Changing a nanobody against ribosomal protein eS17

A binder at this site has to cover greasy helical side chains that lie among charged ones, beside a loop whose backbone offers hydrogen bonds. Covering hydrocarbon is generally favorable, but taking water from polar groups has a cost. The target was small ribosomal subunit protein eS17 from Candidatus Bathyarchaeota, and the binder was a 119-residue nanobody. Nothing was measured: all structures and outcomes came from a structure prediction model.

Target sequence: MGKVKTEQIKHLGKELMTRFPDKFNTNFDENKRTVDEVTQGTTTRVRNKVAGYITRTKALAQANSEMDTDIEEDEIAE

Starting nanobody: EVQLVESGGGVVQPGGSLRLSCAASGSILSILLRYWYRQAAGIERELIATIYGRGGANYVDSVKGRFTISRDNSENTMYLQMNSLRAEDTGLYYCAAFILTSDGLGRYWGQGTLVTVSS

Computed backbone of the complex, before any changes:
């Protein structure tokens, strides 16, 4: 909700995973700290949503490498 | 509307220095990530430097020790100090940023400033 849409959150999340591929994992609290460390001036709402997207994406990628399943596009939509 | 405008490009001899500037304007709430890219003729645009949150910076190996990315906290401006320039540094230099605005969050690009290193 608010002015930052789900697509924009995904865009930043993908960028962070591209720029810092070894800094993110499947732990939400760790990913939340990493987003704080690598961005400047992120609001709490944006930080939490981006970290949530990264966490779910990493968890799904790990599961999919073993099961070959499709990834849902709307996982961070409310 | 957000705009990024580079300046400071020009022609220099090998071993010379240039300082590039990138000014961001518009209704900006915060600038989340800041970058410099370059593009030589016939080559895809290459990320060369990033500033991230706590003032850390990453550089590609080809520019480490010669280039320094920085920012001015009192202005929406970032810089690239280029020292010990080489012919292979010739190209268009672009600034880019992920910016939070009143209209949302996105990546913005400058138009590029040309750097020519020739003897």
């Amino acid at each position: 909700m608010g002015k930052v849409k789900t697509e924009q959150i995904k865009h930043l999340g993908k960028e962070l995973m591209t720029r810092f591929p070894d800094k993110f994992n499947t732990n939400f609290d760790e990913n939340k700290r990493t987003v704080d460390e690598v961005t400047q001036g992120t609001t709490t709402r944006v930080r939490n949503k981006v970290a949530g997207y990264i966490t779910r994406t990493k968890a799904l990628a790990q599961a999919n490498s073993e099961m070959d399943t499709d990834i849902e596009e709307d996982e961070i939509a409310e | 509307e957000v705009q990024l405008v580079e300046s400071g490009g020009g022609v220099v001899q090998p071993g010379g220095s240039l300082r590039l500037s990138c000014a961001a304007s518009g209704s900006i709430l915060s600038i989340l990530l800041r970058y410099w890219y370059r593009q030589a003729a016939g080559i895809e645009r290459e990320l060369i430097a990033t500033i991230y949150g706590r003032g850390g910076a990453n550089y590609v190996d080809s520019v480490k020790g010669r280039f320094t990315i920085s920012r001015d906290n009192s202005e929406n401006t970032m810089y690239l100090q280029m020292n010990s320039l080489r012919a292979e540094d010739t190209g268009l230099y672009y600034c880019a940023a992920f910016i939070l605005t009143s209209d949302g969050l996105g990546r913005y690009w400058g138009q590029g400033t040309l750097v020519t290193v020739s003897s």

Numbering runs sequentially along each chain, without an antibody scheme. Initially, the binder's CDR1 and CDR2 loops lay along target residues Glu37 to Thr42, while CDR3 covered the helix bearing target Leu12 and Glu15. Each step changed the running best, and only improvements were carried forward.

Step 1 was L32K+N58H+R107Y. In CDR1, Leu32 shared a backbone hydrogen bond with target Gln40 and rested against Gly41 and Thr42. Asn58 in CDR2 grazed target Phe20, and Arg107 in CDR3 formed a salt bridge with target Glu15. The predicted effect on binding, judged against the running best, was a large reduction. The variant could not be placed reliably. Losing both a greasy contact and a charge pair may have contributed.

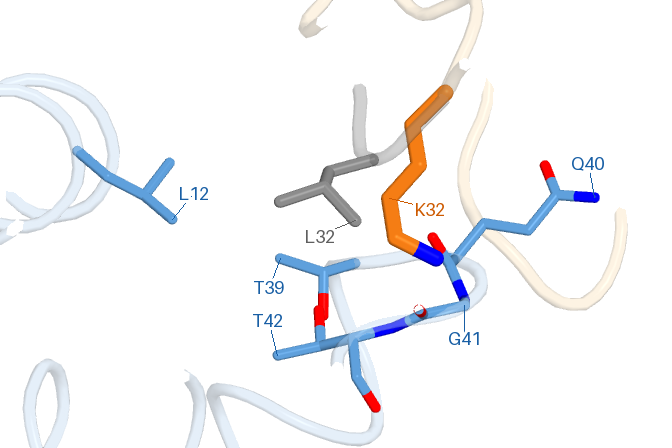
L32K is overlaid on the earlier pose near target Gln40, Gly41 and Thr42, with the old side chain gray, the new one orange and target residues blue. In every panel, a dashed line is a polar contact in that particular model; the description keeps to bonds found in a majority of the models.

Step 2, R34K, replaced a CDR1 arginine that hydrogen-bonded to target Gln40. Predicted binding was down relative to the running best, and no dependable pose emerged. Lysine keeps the charge with less reach, but the contacts did not establish whether that mattered.

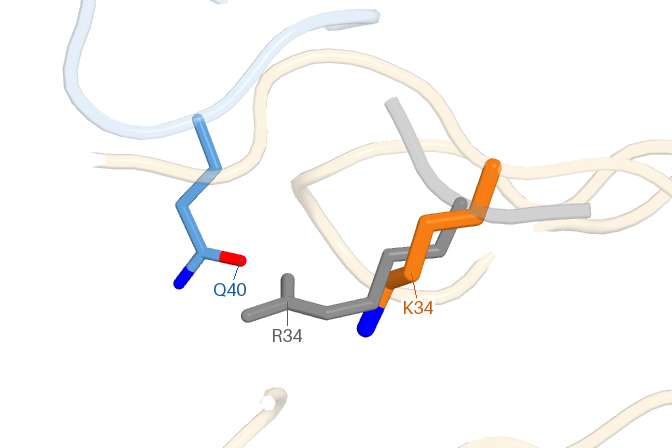
R34K is shown beside target Gln40.

Step 3, S30P, changed a CDR1 serine that sat against target Gly41 and hydrogen-bonded to its backbone. This variant's modelled binding was weaker than that of the running best, and its placement was uncertain. Proline lacks both a hydroxyl and a backbone NH, so it plausibly removed the bond or constrained the loop.

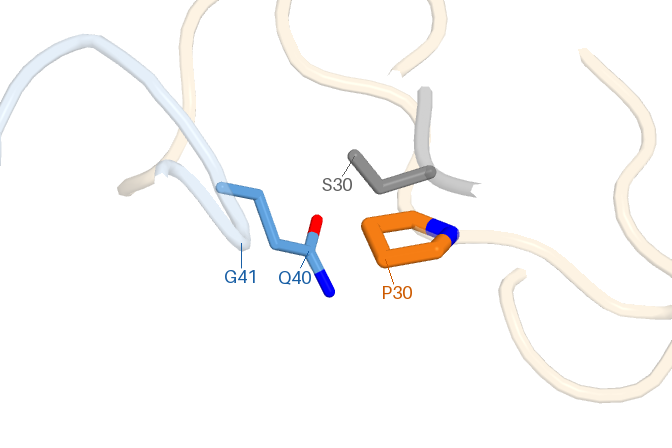
S30P is shown with target Gln40 and Gly41.

Step 4 was R54I, in CDR2, where Arg54 made a backbone-to-backbone hydrogen bond with target Glu37. Against the running best, the variant won on predicted affinity and was kept. Ile54 held no lasting contact with the target, so the contacts did not explain the gain.

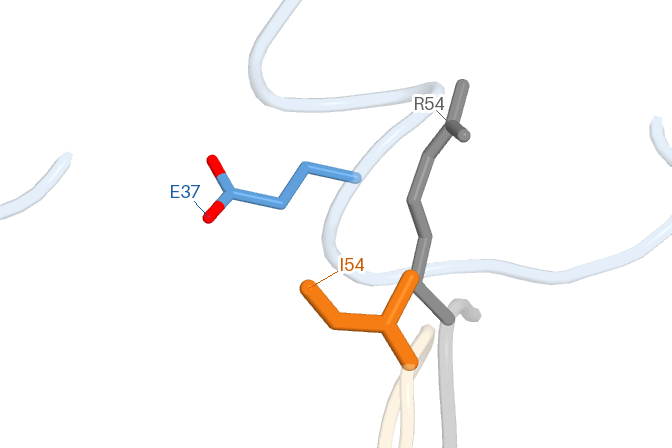
R54I is shown near target Glu37.

Step 5 was S102R+R107K, both in CDR3. Ser102 brushed target Met1 and Lys3, and Arg107 paired with target Glu15. With these changes applied, computed binding went up, and both were carried forward. Arg102 only grazed target Lys3, while Lys107 kept the salt bridge and lay near the like charge of target Arg19. Lysine may have fitted this mixed-charge patch better, though the contacts showed no clear advantage.

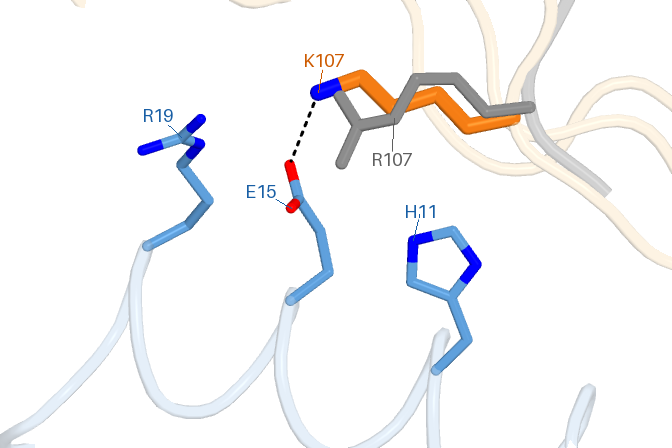
R107K is shown with target His11, Glu15 and Arg19.

Step 6, R102S, restored serine where Arg102 skimmed target Lys3. As far as predicted binding went, this was about neutral, and the running best retained Arg102. Ser102 lightly touched target Gly2 and Lys3. Since undoing one change made little difference, R107K probably accounted for the preceding gain.

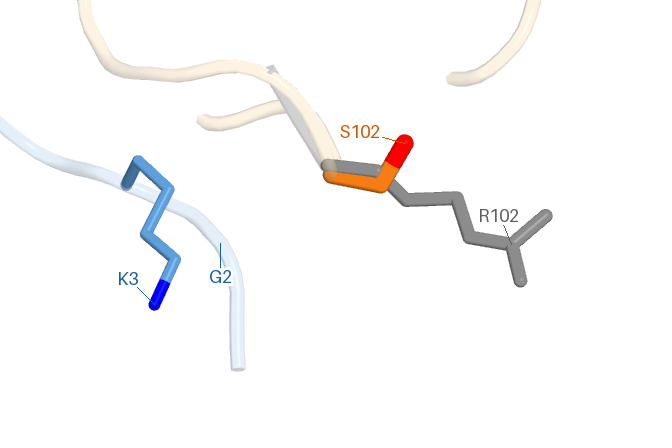
R102S is shown beside target Gly2 and Lys3.

Step 7 was N58V+L105F. Asn58 just reached target Phe20, while Leu105 in CDR3 nestled against target Val4, Gln8 and Leu12, its backbone bonding to Gln8. The modelled effect on binding was a large reduction from the running best, with no trustworthy pose. A rigid ring may have been too bulky for the leucine's place, but valine could also have been responsible.

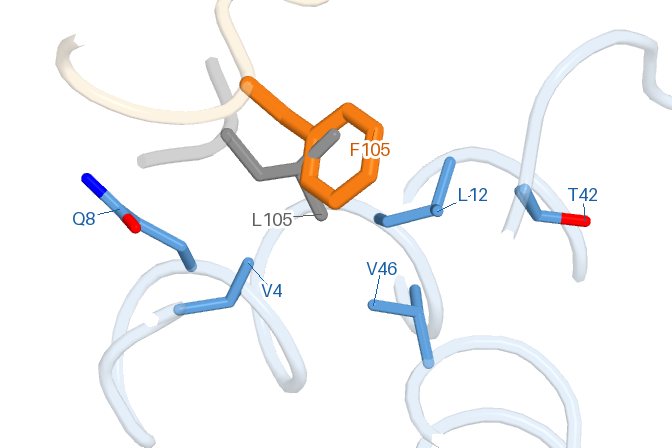
L105F is shown among target Val4, Gln8, Leu12 and Val46.

Step 8 was L32K+G53S+F98Y. Leu32 lay against target Thr39 and Thr42 and bonded to Gln40, Gly53 in CDR2 paired backbones with target Val38, and Phe98 in CDR3 covered target His11, Leu12 and Glu15. Predicted binding was far down on the running best, and the pose was unresolved. L32K had now appeared in two heavy losses, which cast suspicion on it without isolating it.

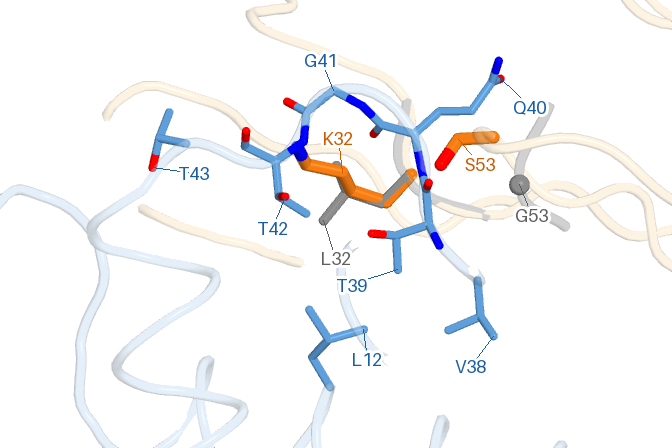
L32K and G53S are overlaid on the earlier pose along target Val38 to Thr43.

Step 9 was Y35D+Y52H. Tyr35 in CDR1 leaned on target Glu15 and hydrogen-bonded to it, and Tyr52 in CDR2 lay against target Phe20 and Val38. The variant's computed binding was far weaker than that of the running best. No reliable placement was found. Aspartate might have repelled target Glu15, and histidine would offer less nonpolar surface than tyrosine.

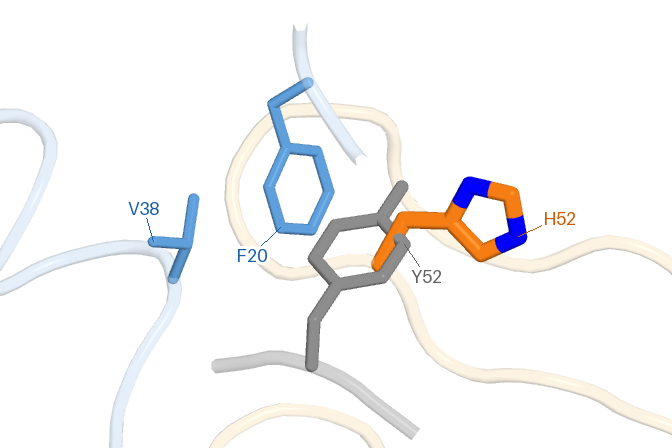
Y52H is shown with target Phe20 and Val38.

Step 10 was G55S+G104S. Gly55 in CDR2 had no persistent target contact, and Gly104 in CDR3 skirted target Lys3, Val4 and Gln8. The variant beat the running best on predicted affinity and replaced it. Ser55 still had no steady partner, and Ser104 grazed target Val4 and Gln8. Binder Leu33 lost its packing with target Thr39, and binder Leu105 its bond to target Gln8. Contacts did not explain the gain, though replacing flexible glycines may have steadied the loops.

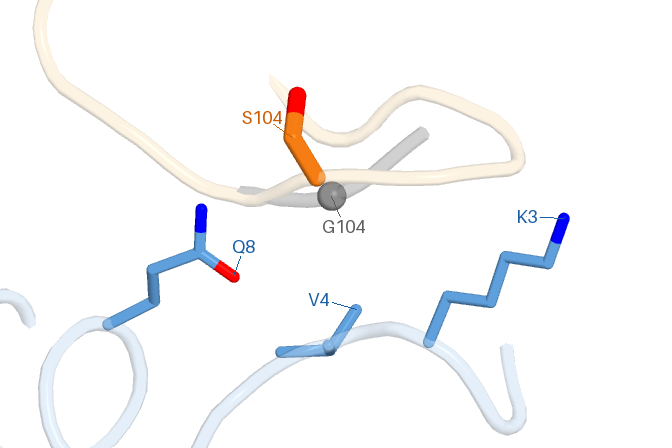
G104S is shown near target Lys3, Val4 and Gln8.

Step 11 was L32H+Y35A. Leu32 still met target Thr39, Gln40 and Thr42, while Tyr35 bonded to target Glu15 and rested on both it and Arg19. With this pair applied, predicted binding fell steeply, leaving no credible pose. Alanine removed a ring and its hydroxyl, and histidine made a greasy position polar, so either could have done the damage.

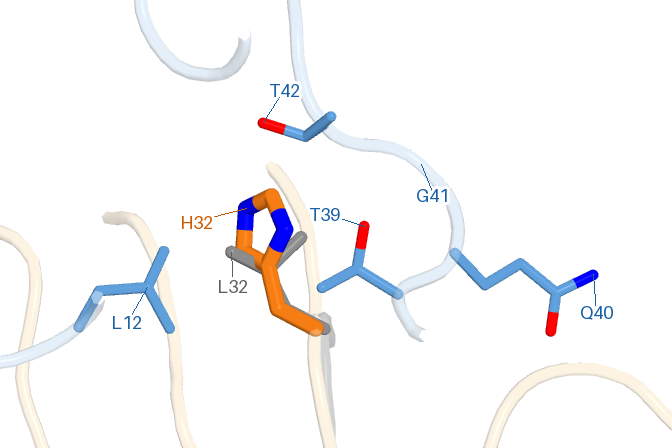
L32H is overlaid on the earlier pose near target Leu12 and Thr39 to Thr42.

Step 12, F98T, replaced the ring lying across target His11, Leu12 and Glu15. For modelled binding, this was detrimental. Thr98 scarcely reached target Leu12, and packing was also lost between binder Leu33 and target Leu16, and between binder Tyr35 and target Arg19. The large ring apparently covered the helix and helped seat its neighbors.

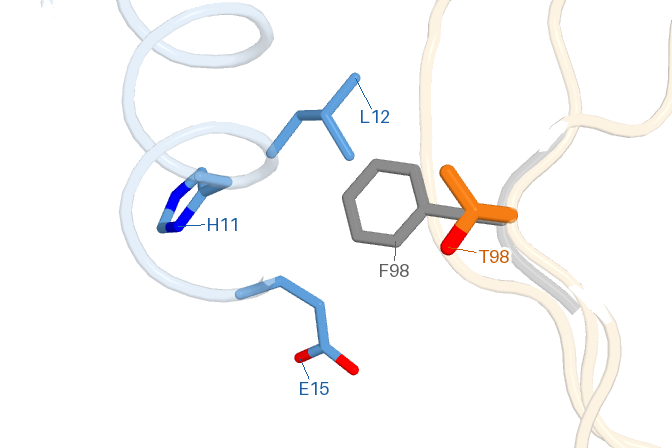
F98T is shown against target His11, Leu12 and Glu15.

Step 13 was R34G+R102Q+D103T. All three old residues made only glancing contacts by then: Arg34 with target Gln40, Arg102 with target Met1, and Asp103 in CDR3 with target Lys3, Val4 and Gln8. The predicted effect on binding was an improvement, making this the running best. Gly34 had no steady contact, and Gln102 and Thr103 stayed marginal near target Lys3. However, binder Leu32 gained packing against target Gly41, and framework Asn73 gained a hydrogen bond to target Gln40. Removing the arginine at 34 may have let that target loop settle, although no change was isolated.

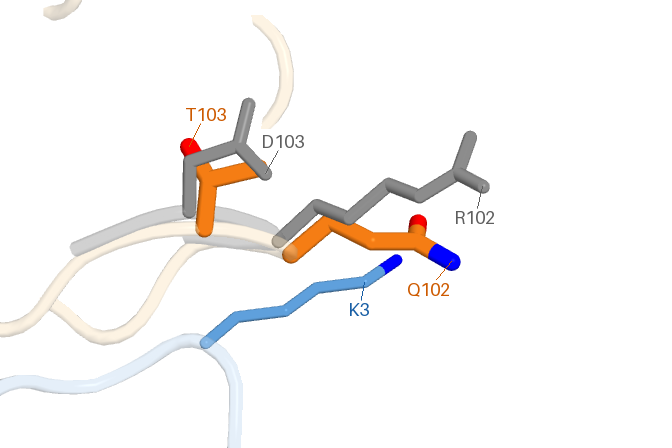
D103T and R102Q are shown beside target Lys3.

Step 14 was L32S+S104G. Leu32 pressed against target Thr39, Gly41 and Thr42 and paired backbones with Gln40, while Ser104 brushed target Val4 and Gln8. Computed binding was sharply down against the running best. Ser32 kept the backbone pairing and bonded further to the backbone of target Gln40, but the leucine's packing vanished, as did that of binder Leu33 with target Leu16. Gly104 touched what serine had. Lost nonpolar contact seemed the likelier cause, though S104G also undid part of an earlier gain.

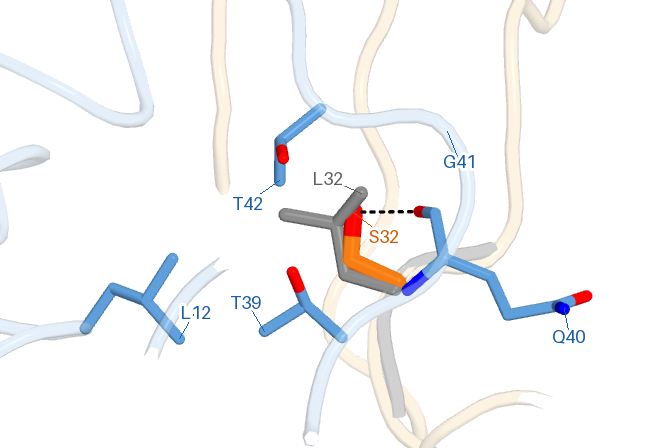
L32S is shown with target Leu12 and Thr39 to Thr42.

Step 15 was T103S+S104T. Thr103 lightly met target Lys3 and Val4, and Ser104 grazed target Val4 and Gln8. This variant's predicted binding was roughly on par with that of the running best, so it was not kept. The same faint contacts persisted, suggesting that this edge tolerated moving a methyl group.

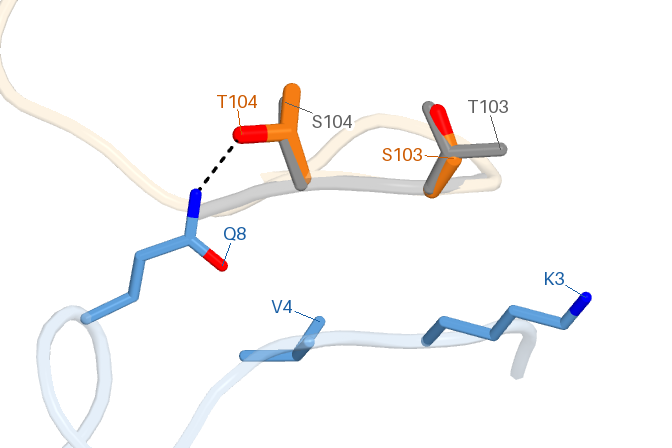
T103S and S104T are shown near target Lys3, Val4 and Gln8.

Step 16 was Y52M+N58Q. Tyr52 covered target Phe20 and Val38, and Asn58 skimmed that same phenylalanine. Against the running best, the variant lost on expected affinity. Met52 kept the tyrosine's partners, and Gln58 settled against target Phe20. Binder Leu33 regained target Thr39, while binder Leu32 lost target Gly41. These contacts did not readily explain the loss, though a flat ring may have fitted better than flexible methionine.

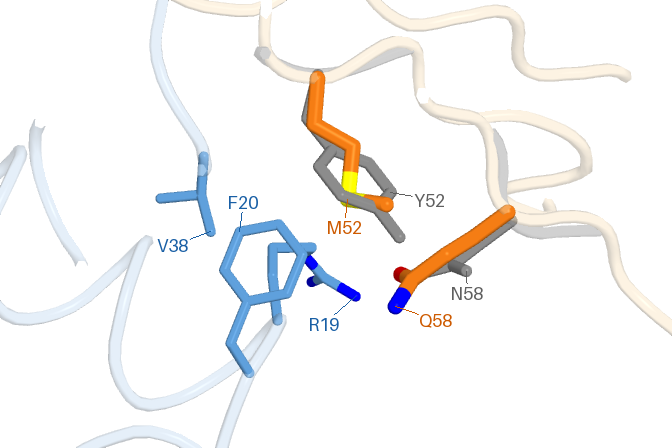
Y52M and N58Q are shown with target Arg19, Phe20 and Val38.

Step 17 was L33H+F98E. Leu33 in CDR1 lay against target Leu16 and Phe20, and Phe98 against target His11, Leu12 and Glu15. With both applied, modelled binding went far down. His33 only grazed target Arg19, with which Glu98 formed a salt bridge. The pose shifted: binder Ser30 moved from target Gly41 to Thr42, binder Ile31 paired backbones with target Gln40, and binder Leu32 left target Thr39. The new polar contacts apparently could not repay the lost hydrophobic packing.

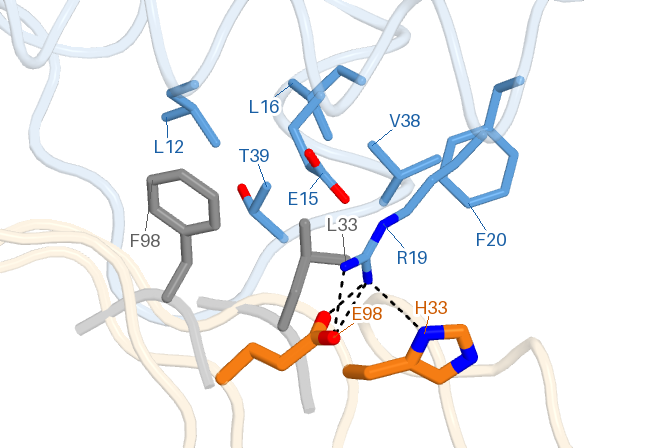
L33H and F98E are shown among target Leu12, Glu15, Leu16, Arg19 and Phe20.

Step 18, L105H, changed the leucine resting on target Val4, Gln8 and Leu12. As far as predicted binding went, this was strongly detrimental. His105 hydrogen-bonded to the backbone of target Gln8 and lay against Gln8, Ile9 and Leu12, but no longer Val4. Binder Ser30 gained a bond to the backbone of target Gln40, and binder Leu32 lost target Gly41. A ring may have suited this spot poorly, as step 7 also suggested, and burying a polar one probably added a cost.

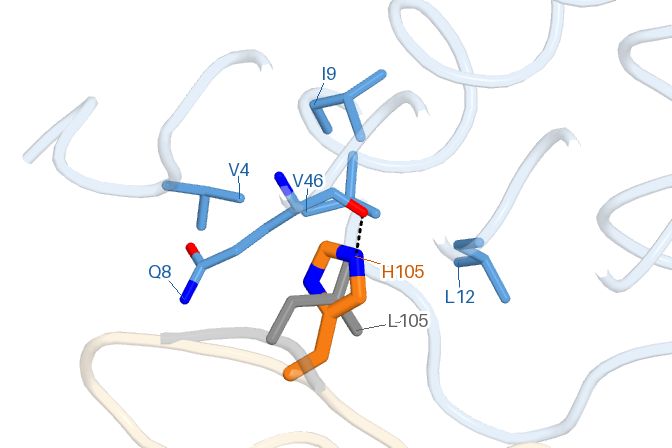
L105H is shown among target Val4, Gln8, Ile9 and Leu12.

The overall best was the design from step 13, carrying R34G+R54I+G55S+S102Q+D103T+G104S+R107K relative to the start. It was predicted to bind far better than the starting nanobody, with a confidently modelled interface.

Final nanobody: EVQLVESGGGVVQPGGSLRLSCAASGSILSILLGYWYRQAAGIERELIATIYGISGANYVDSVKGRFTISRDNSENTMYLQMNSLRAEDTGLYYCAAFILTQTSLGKYWGQGTLVTVSS

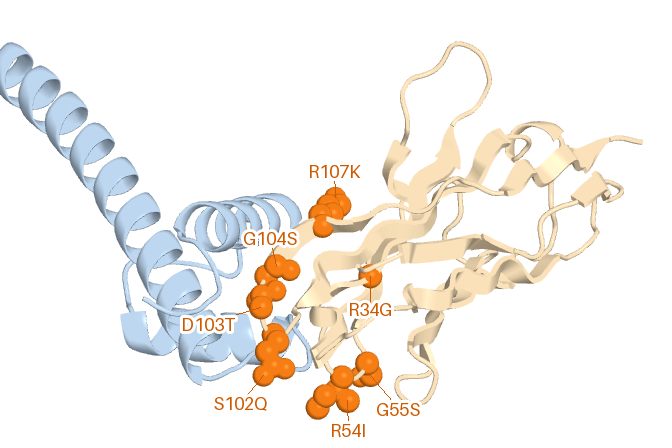
The whole final complex is shown with the target pale blue, the binder pale orange and side chains that differ from the start as orange spheres.

The predictions favored a binder with hydrophobic side chains at the heart of the interface: Leu32 on the target's Thr39 to Thr42 loop, Leu33 on target Leu16 and Phe20, Tyr52 on target Phe20 and Val38, and Phe98 and Leu105 around target Leu12. Single changes supported a large ring at 98 and an aliphatic side chain at 105, while evidence for the others came from combinations.

Around that core, the favored design matched the target's polar groups. Binder Ser30, Leu32 and Gly53 bonded to the target backbone, framework Arg71 and Asn73 to target Gln40, and binder Tyr35 and the positive Lys107 to target Glu15. Predicted gains came from changes at the margins that preserved the core side chains. The predictions argued against proline at binder position 30, lysine at 34, and making the core smaller, more polar or charged, even when that bought a new hydrogen bond or salt bridge.